A minibinder against a PIN domain protein from the TACK group

The surface covered by the binder was a mostly helical patch on a PIN domain-containing protein from the TACK group. Aliphatic and aromatic side chains lay there alongside charged ones and exposed backbone. The binder was a helical miniprotein of 70 residues.

Target sequence: MARSEKAKKVIIDTYTLLAMAYGELSSTAASLLEQVRERRVVGIIPVTVAYEYLVHWHRGRIPVLKTVDEVVTFLTSYFKVERVEFADWVKAAEIKSKGDQFLRNSSNPLLRQRRLSIVDSTVIALALRLNIPILTGDKDLAYVAEKFGVPTLW

Starting binder sequence: SKQTPEEVIAELRRKIEAAKDDPSASYQVITEFRVAALFEPKALRKKMLKIIDKAQAEADKLDAKQKAAQ

This is the structural model for those sequences.
Amino acid sequence: MARSEKAKKVIIDTYTLLAMAYGELSSTAASLLEQVRERRVVGIIPVTVAYEYLVHWHRGRIPVLKTVDEVVTFLTSYFKVERVEFADWVKAAEIKSKGDQFLRNSSNPLLRQRRLSIVDSTVIALALRLNIPILTGDKDLAYVAEKFGVPTLW
Amino acid sequence: SKQTPEEVIAELRRKIEAAKDDPSASYQVITEFRVAALFEPKALRKKMLKIIDKAQAEADKLDAKQKAAQ
Repeated sequence: MARSEKAKKVIIDTYTLLAMAYGELSSTAASLLEQVRERRVVGIIPVTVAYEYLVHWHRGRIPVLKTVDEVVTFLTSYFKVERVEFADWVKAAEIKSKGDQFLRNSSNPLLRQRRLSIVDSTVIALALRLNIPILTGDKDLAYVAEKFGVPTLW
Repeated sequence: SKQTPEEVIAELRRKIEAAKDDPSASYQVITEFRVAALFEPKALRKKMLKIIDKAQAEADKLDAKQKAAQ
């Protein structure tokens, strides 16, 4: 086989990190995250997601982790925290604007009341640049990602 | 290639025991396994966290005792 030995990669969003904290992973997500822990898959965390997770922790929403050092250890020991470049932000602005329209025009009334967060727009932008799927159970993010041709898993 | 729940718990207990006389070493093991617990199913995580929280309390007591002694 002429296939590259390049490691499989997946983008990890805030929903997934919180689902890990609460023990609420799907079987697919749990299996993929086990492969990340085993270094067989590269789990990529956009730095905007890392920031958002830290904000949640400071607000007391992740009680399993007791210190900021434990949070940083969690984010950096098994995941690759990836920069969001200016070009990614330019793309994320388009994604946010069009994504909010896609949600507003959805046939699903639950989605019509939702908006894509700034952080979620950077997740999709990075997934586009890296050409890799997103692991997320967030329905808003998944709907918009699909419209931009970004696969999601859960 | 992966540990059974029983093997995970056995490794956690072994590392806690090996580190128990040194609070710094204990805190390293505690951090390692709190992070590891986030990758585990809810049932195993609960068992791990129970052990880890007890180890934390014991390490905190030993640390305080050592600092009071100098």

All structures and binding outcomes described here were predicted by computation, not measured.

The binder's second helix supplied most of the starting interface. Its L38 and F39 lay against hydrophobic target residues around F74, with T31 and V35 alongside, and its R34 formed a salt bridge with target E70. From the third helix, R45 hydrogen-bonded to the target backbone and L49 touched target V64. Each design was made from the parent sequence, the best found up to that point, and compared with it. Mutations always refer to the binder.

The first design combined R34→F, F39→I and L49→M. R34 had paired with target E70 beside K66, F39 had rested among target M20, L33, R37, F74, Y78 and F79, and L49 had touched target V64. The design was predicted to bind far more weakly, and no reliable pose emerged. Losing a salt bridge and an aromatic ring together was a plausible cause, though the effects could not be separated.

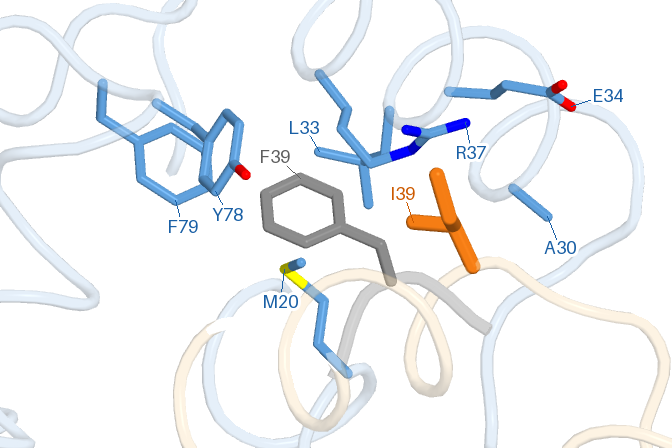
F39→I near target M20, L33, R37, Y78 and F79, with the old side chain gray, the new one orange and target residues blue. In every panel, a dashed line is a polar contact in that particular model; some don't hold up in repeat predictions, and the text doesn't count them.

The next design carried K15→R in the first helix, F33→G in the second and P41→N in the following loop. None of the old residues had steady contact with the target. The modelled interaction got stronger, and this became the parent sequence. The new residues made no steady contact either, but binder R34 lost its close approach to the like charge of target K66. A small adjustment of the fold may have eased that repulsion, although no single mutation could be credited.

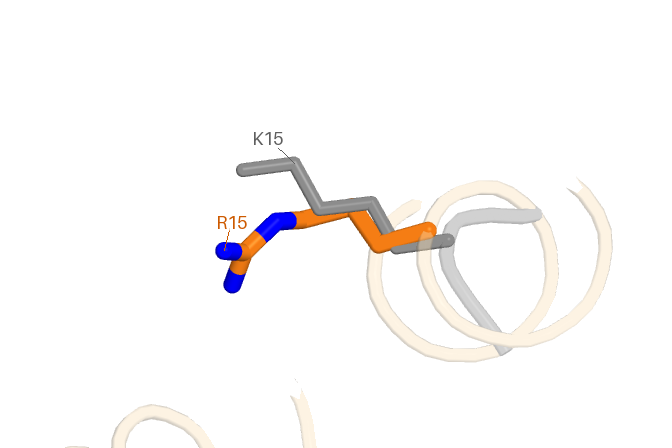
K15→R, with no target residue near enough to be drawn.

L38→M changed a leucine that sat against target A21, V64, L65 and F74. Predicted binding was about the same, and the parent sequence was kept. Methionine held those contacts and also reached target M20, suggesting that a flexible hydrophobic chain of similar volume could fill the site about as well.

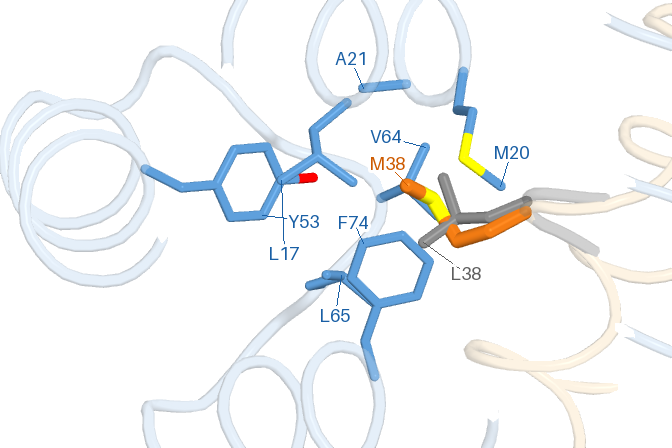
L38→M among target M20, A21, V64, L65 and F74.

L38→Y was then combined with R45→N and L49→R. Both leucines had touched target V64, and R45 had hydrogen-bonded to the backbone of target M20 and A21. The modelled interaction became much weaker, with no dependable placement of the binder. Tyrosine may have crowded the site, asparagine may have been too short to reach the backbone, and arginine put a charge where a nonpolar contact had been.

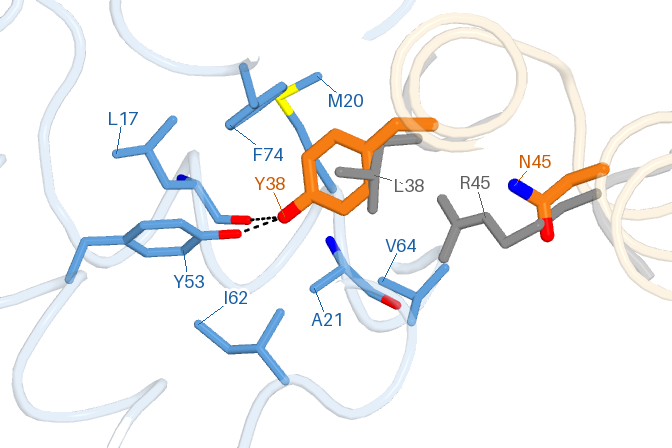
L38→Y and R45→N near target M20, A21, Y53, V64 and F74.

K42→S shortened a third-helix lysine that lay against target G23. Predicted binding was essentially unchanged, and the mutation was not kept. Serine only grazed the glycine, so the lysine's contact with this target loop probably contributed little.

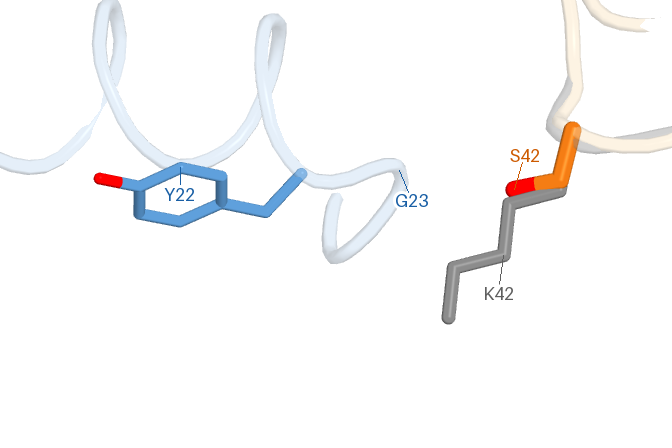
K42→S beside target Y22 and G23.

T31→K, R34→Y and L38→D came together along the second helix. T31 had touched target T73 and hydrogen-bonded to target E70, the salt-bridge partner of R34, while L38 had occupied its hydrophobic site. The set was predicted to impair binding severely, and the pose was left uncertain. Burying an aspartate among nonpolar groups is costly, and disturbing both polar links to target E70 may have added to the penalty.

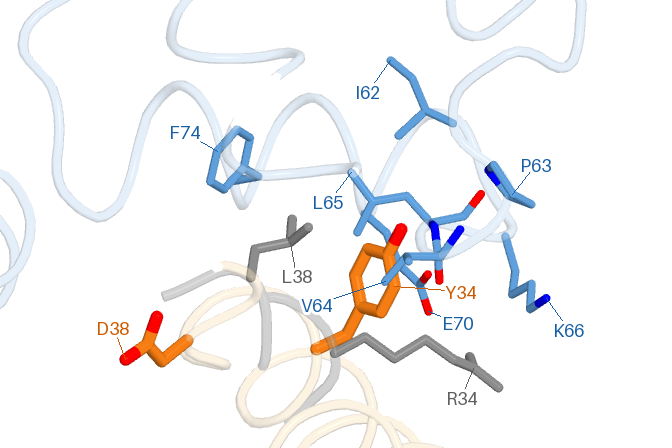
R34→Y and L38→D, laid onto the earlier design's pose, near target V64, L65, K66, E70 and F74.

L38→F, on its own, replaced the leucine lying against target A21, V64, L65 and F74. This design was predicted to bind far more weakly. The ring kept all those neighbours and added target I62, so lost contacts did not explain the result. Given that methionine had been tolerated, the likeliest reading was that a broad, rigid ring fitted the site poorly.

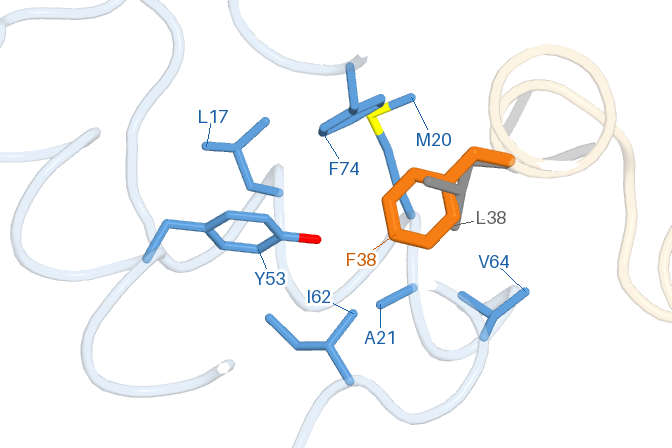
L38→F among target M20, A21, I62, V64 and F74.

Another design joined R34→H, F39→Y and K42→N. In the parent sequence, R34 paired with target E70, F39 lay against target M20, R37, Y78 and F79, and K42 touched target G23. The modelled interaction got weaker. Histidine hydrogen-bonded to target E70, tyrosine kept the ring's contacts and added target F74, and asparagine still met the glycine. Binder E40 gained a salt bridge with target R37, while binder V35 lost target Y78. Trading the arginine's charge pair for a hydrogen bond, or bringing a hydroxyl into nonpolar surroundings, could have been responsible.

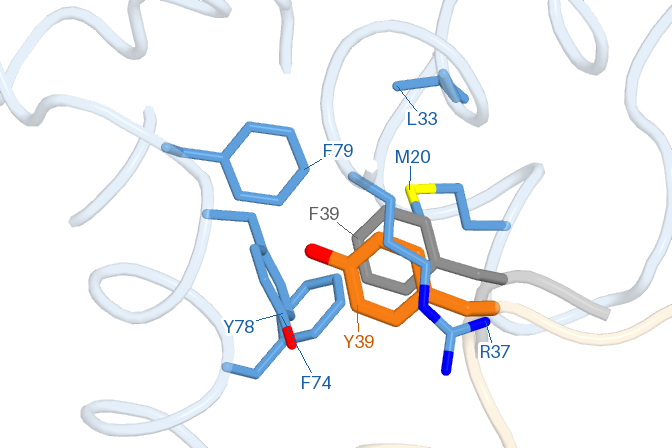
F39→Y among target M20, R37, F74, Y78 and F79.

T31→Y, R34→W and L38→Y placed aromatic rings along the second helix. The old residues had contacted target E70 and T73, K66 and E70, and the site between A21 and F74, respectively. Binding was predicted to be much weaker, and the binder found no well-defined position. The rings probably demanded too much room, and tryptophan could not replace the salt bridge.

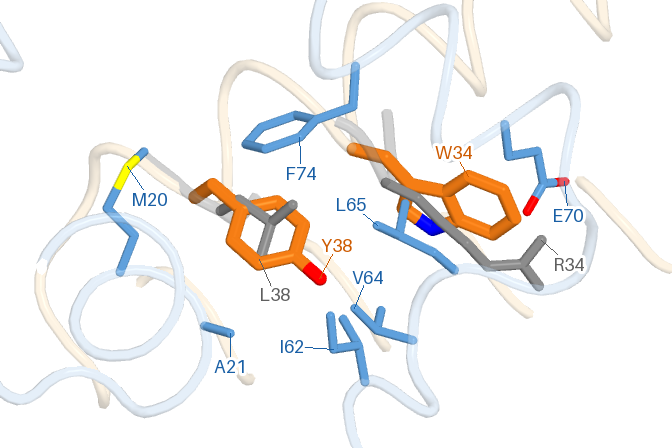
L38→Y and R34→W near target A21, V64, L65, E70 and F74.

L38→Y was also tried with F39→W and R45→M. L38 and F39 had covered the hydrophobic patch from target V64 to F79, and R45 had bonded to the target backbone. The modelled interaction got far weaker. Yet tyrosine hydrogen-bonded to target Y53 and the backbone of target L17, tryptophan made broad contact, and binder E40 paired with target R37. Methionine touched target A21 without the backbone bonds, and binder T31 and V35 both lost target T73. The larger rings may have levered the helix away, a cost that new hydrogen bonds need not repay.

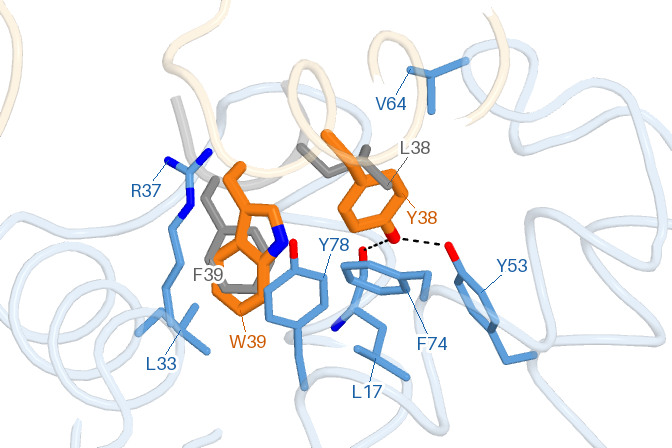
L38→Y and F39→W near target L17, L33, R37, Y53, F74 and Y78.

K2→R, R34→Q and L49→V altered a lysine that brushed target E34, the arginine paired with target E70, and the leucine on target V64. They were predicted to impair binding greatly, and no trustworthy pose was obtained. Glutamine lacks arginine's charge and valine lacks leucine's reach, making those mutations likelier causes than the conservative one near the terminus.

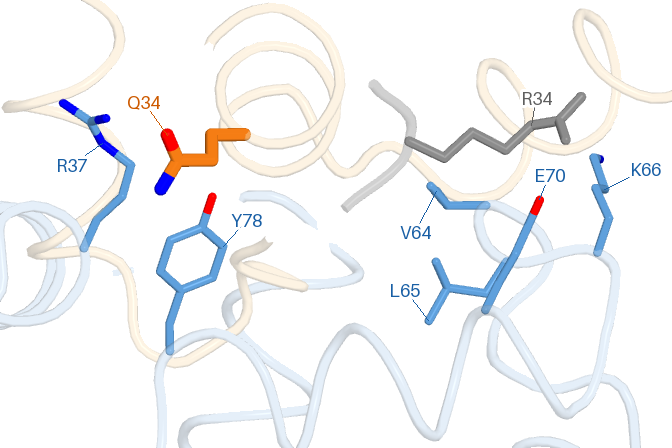
R34→Q, laid onto the earlier design's pose, near target V64, L65, K66 and E70.

R34→M, V35→W and F39→Y followed. R34 had engaged target K66 and E70, V35 had sat against target T73, F74 and Y78, and F39 had lain between target M20 and Y78. The design was predicted to bind much more weakly, with its placement unresolved. Besides the loss of the arginine's charge, tryptophan may have been too large for the space that valine had occupied.

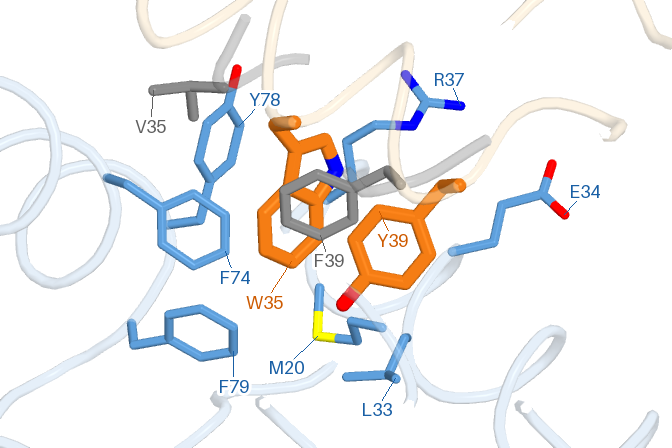
V35→W and F39→Y near target M20, R37, F74, Y78 and F79.

K42→N was then made alone, at the lysine touching target G23. The modelled interaction was about as strong as before, and the parent sequence stood. Asparagine added a hydrogen bond to the glycine's backbone, and binder E40 paired with target R37. Such polar contacts may have gained little because they replaced similar interactions with water.

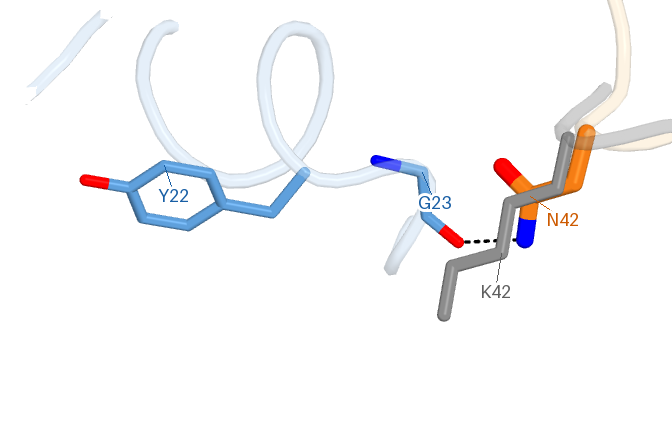
K42→N beside target Y22 and G23.

R34→H, L38→V and F39→V shrank the partner of target E70 and the two residues covering the hydrophobic patch. The design was predicted to bind more weakly. Histidine again hydrogen-bonded to target E70, and V38 kept the leucine's neighbours, but V39 touched target R37, F74 and Y78 without reaching M20 or F79. Nearby contacts shifted too, with binder T31 leaving target T73 and binder V35 exchanging target Y78 for E70. Incomplete filling of the patch and the loss of the R34 salt bridge were both plausible costs.

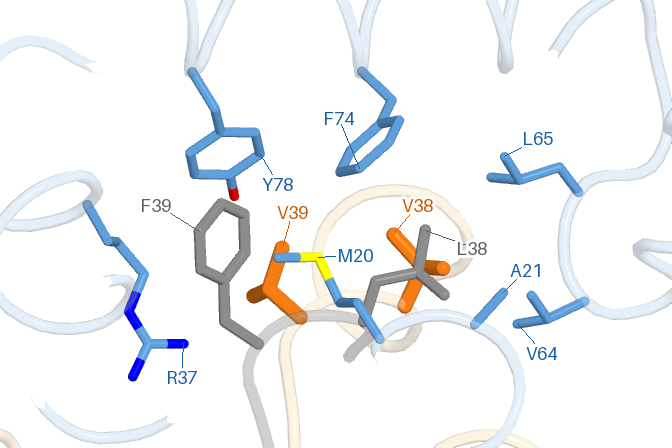
L38→V and F39→V near target M20, A21, R37, V64, F74 and Y78.

K2→A, R34→M and F39→H replaced residues that had, respectively, skimmed target E34, paired with target E70, and rested on target M20, R37, Y78 and F79. The modelled interaction weakened sharply, and no convincing pose remained. Methionine could not form the salt bridge, and histidine was probably too polar a substitute for phenylalanine.

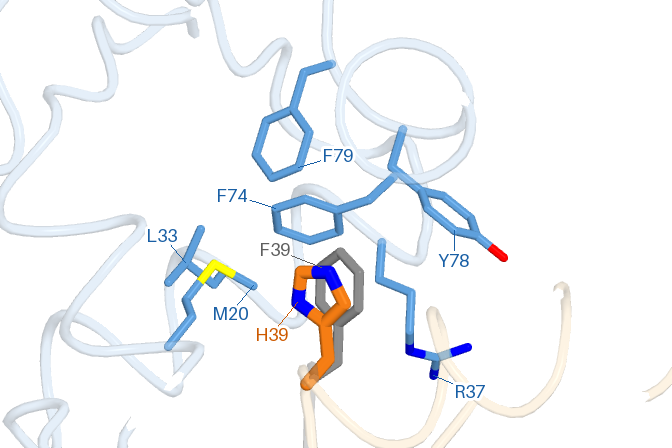
F39→H, laid onto the earlier design's pose, among target M20, R37, F74, Y78 and F79.

V35→A trimmed the valine that lay against target T73, F74 and Y78. The design was predicted to bind more tightly and became the parent sequence. Alanine touched only target F74, but binder R34 now lay against target E70 as well as pairing with its charge, and binder E40 bridged to target R37. That bridge had also appeared in unimproved designs, so it was unlikely to be the whole explanation. Alanine favors helices more than valine does, and its smaller size may have let the helix settle better.

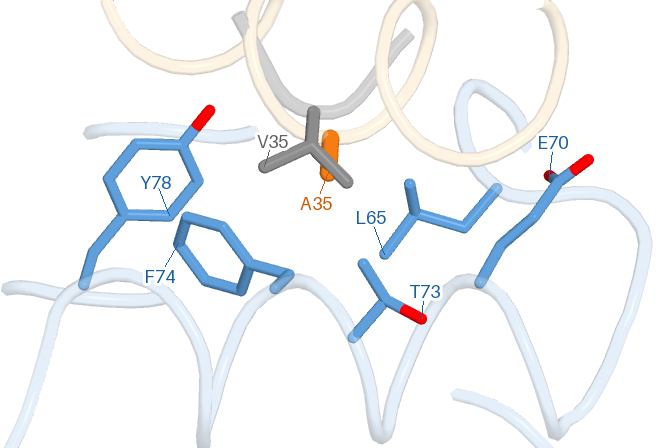
V35→A near target L65, E70, T73, F74 and Y78.

A43→P, K47→E and Q56→T changed third-helix residues that had no lasting contact with the target. Predicted binding stayed about level, and the mutations were not carried forward. The replacements also stayed clear of the target. Proline was perhaps tolerated because it fell near the start of the helix, where it disrupts little backbone hydrogen bonding.

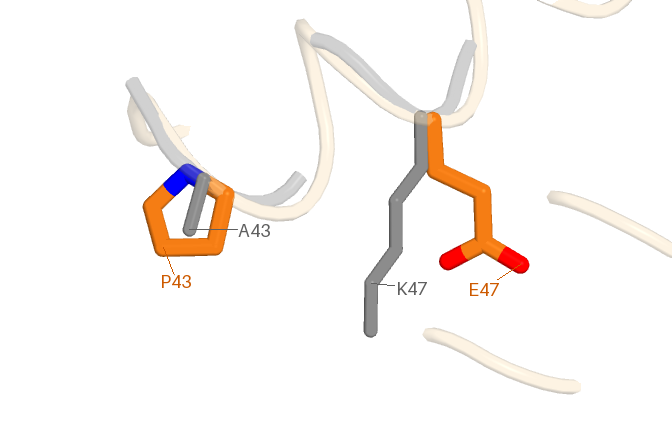
A43→P and K47→E, with no target residue near enough to be drawn.

E58→K reversed a third-helix charge that had no steady partner on the target. The modelled interaction was much the same, and the parent sequence was retained. Lysine found no partner either, suggesting that this charge was too remote to matter.

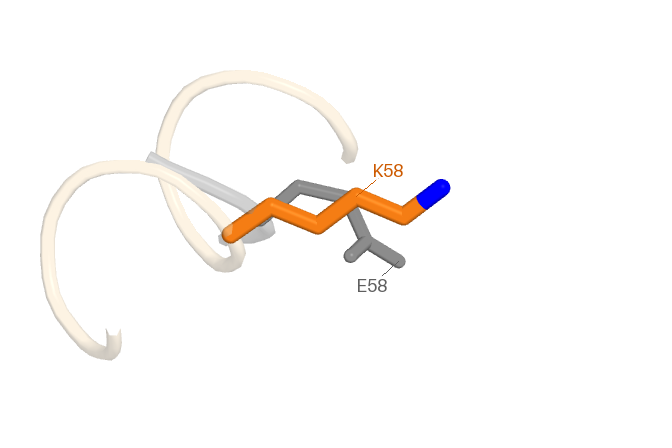
E58→K, with no target residue near enough to be drawn.

The best design overall carried K15→R, F33→G, V35→A and P41→N. It was predicted to bind far more tightly than the starting binder, and its interface was modelled with confidence.

Final binder sequence: SKQTPEEVIAELRRRIEAAKDDPSASYQVITEGRAAALFENKALRKKMLKIIDKAQAEADKLDAKQKAAQ

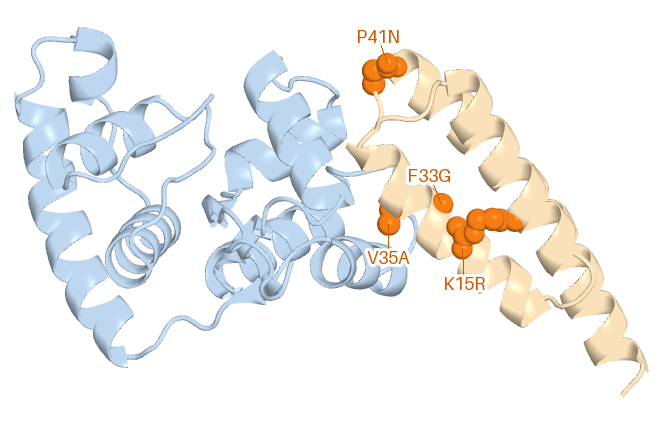
The whole final complex, with the target pale blue, the binder pale orange and the side chains that differ from the start as orange spheres.

Taken together, the predictions favored a helix with a closely fitted hydrophobic face. Binder position 38 called for leucine or methionine against target A21, V64, L65 and F74, and position 35 did better with alanine than valine. Single mutations supported both preferences. The other main contacts were changed only in combination, so the evidence was less direct for keeping F39 against target M20, Y78 and F79, R34 and T31 at target E70, R45 on the backbone of target M20 and A21, and L49 on target V64. Binder positions 42, 43, 47, 56 and 58 tolerated the substitutions tried.

The predictions argued most clearly against an aromatic ring at binder position 38, and more tentatively against a charge there, bulk at 35, or any of the tested replacements for R34 and F39. On this surface they favored side chains that fitted the available space over those that simply added contacts.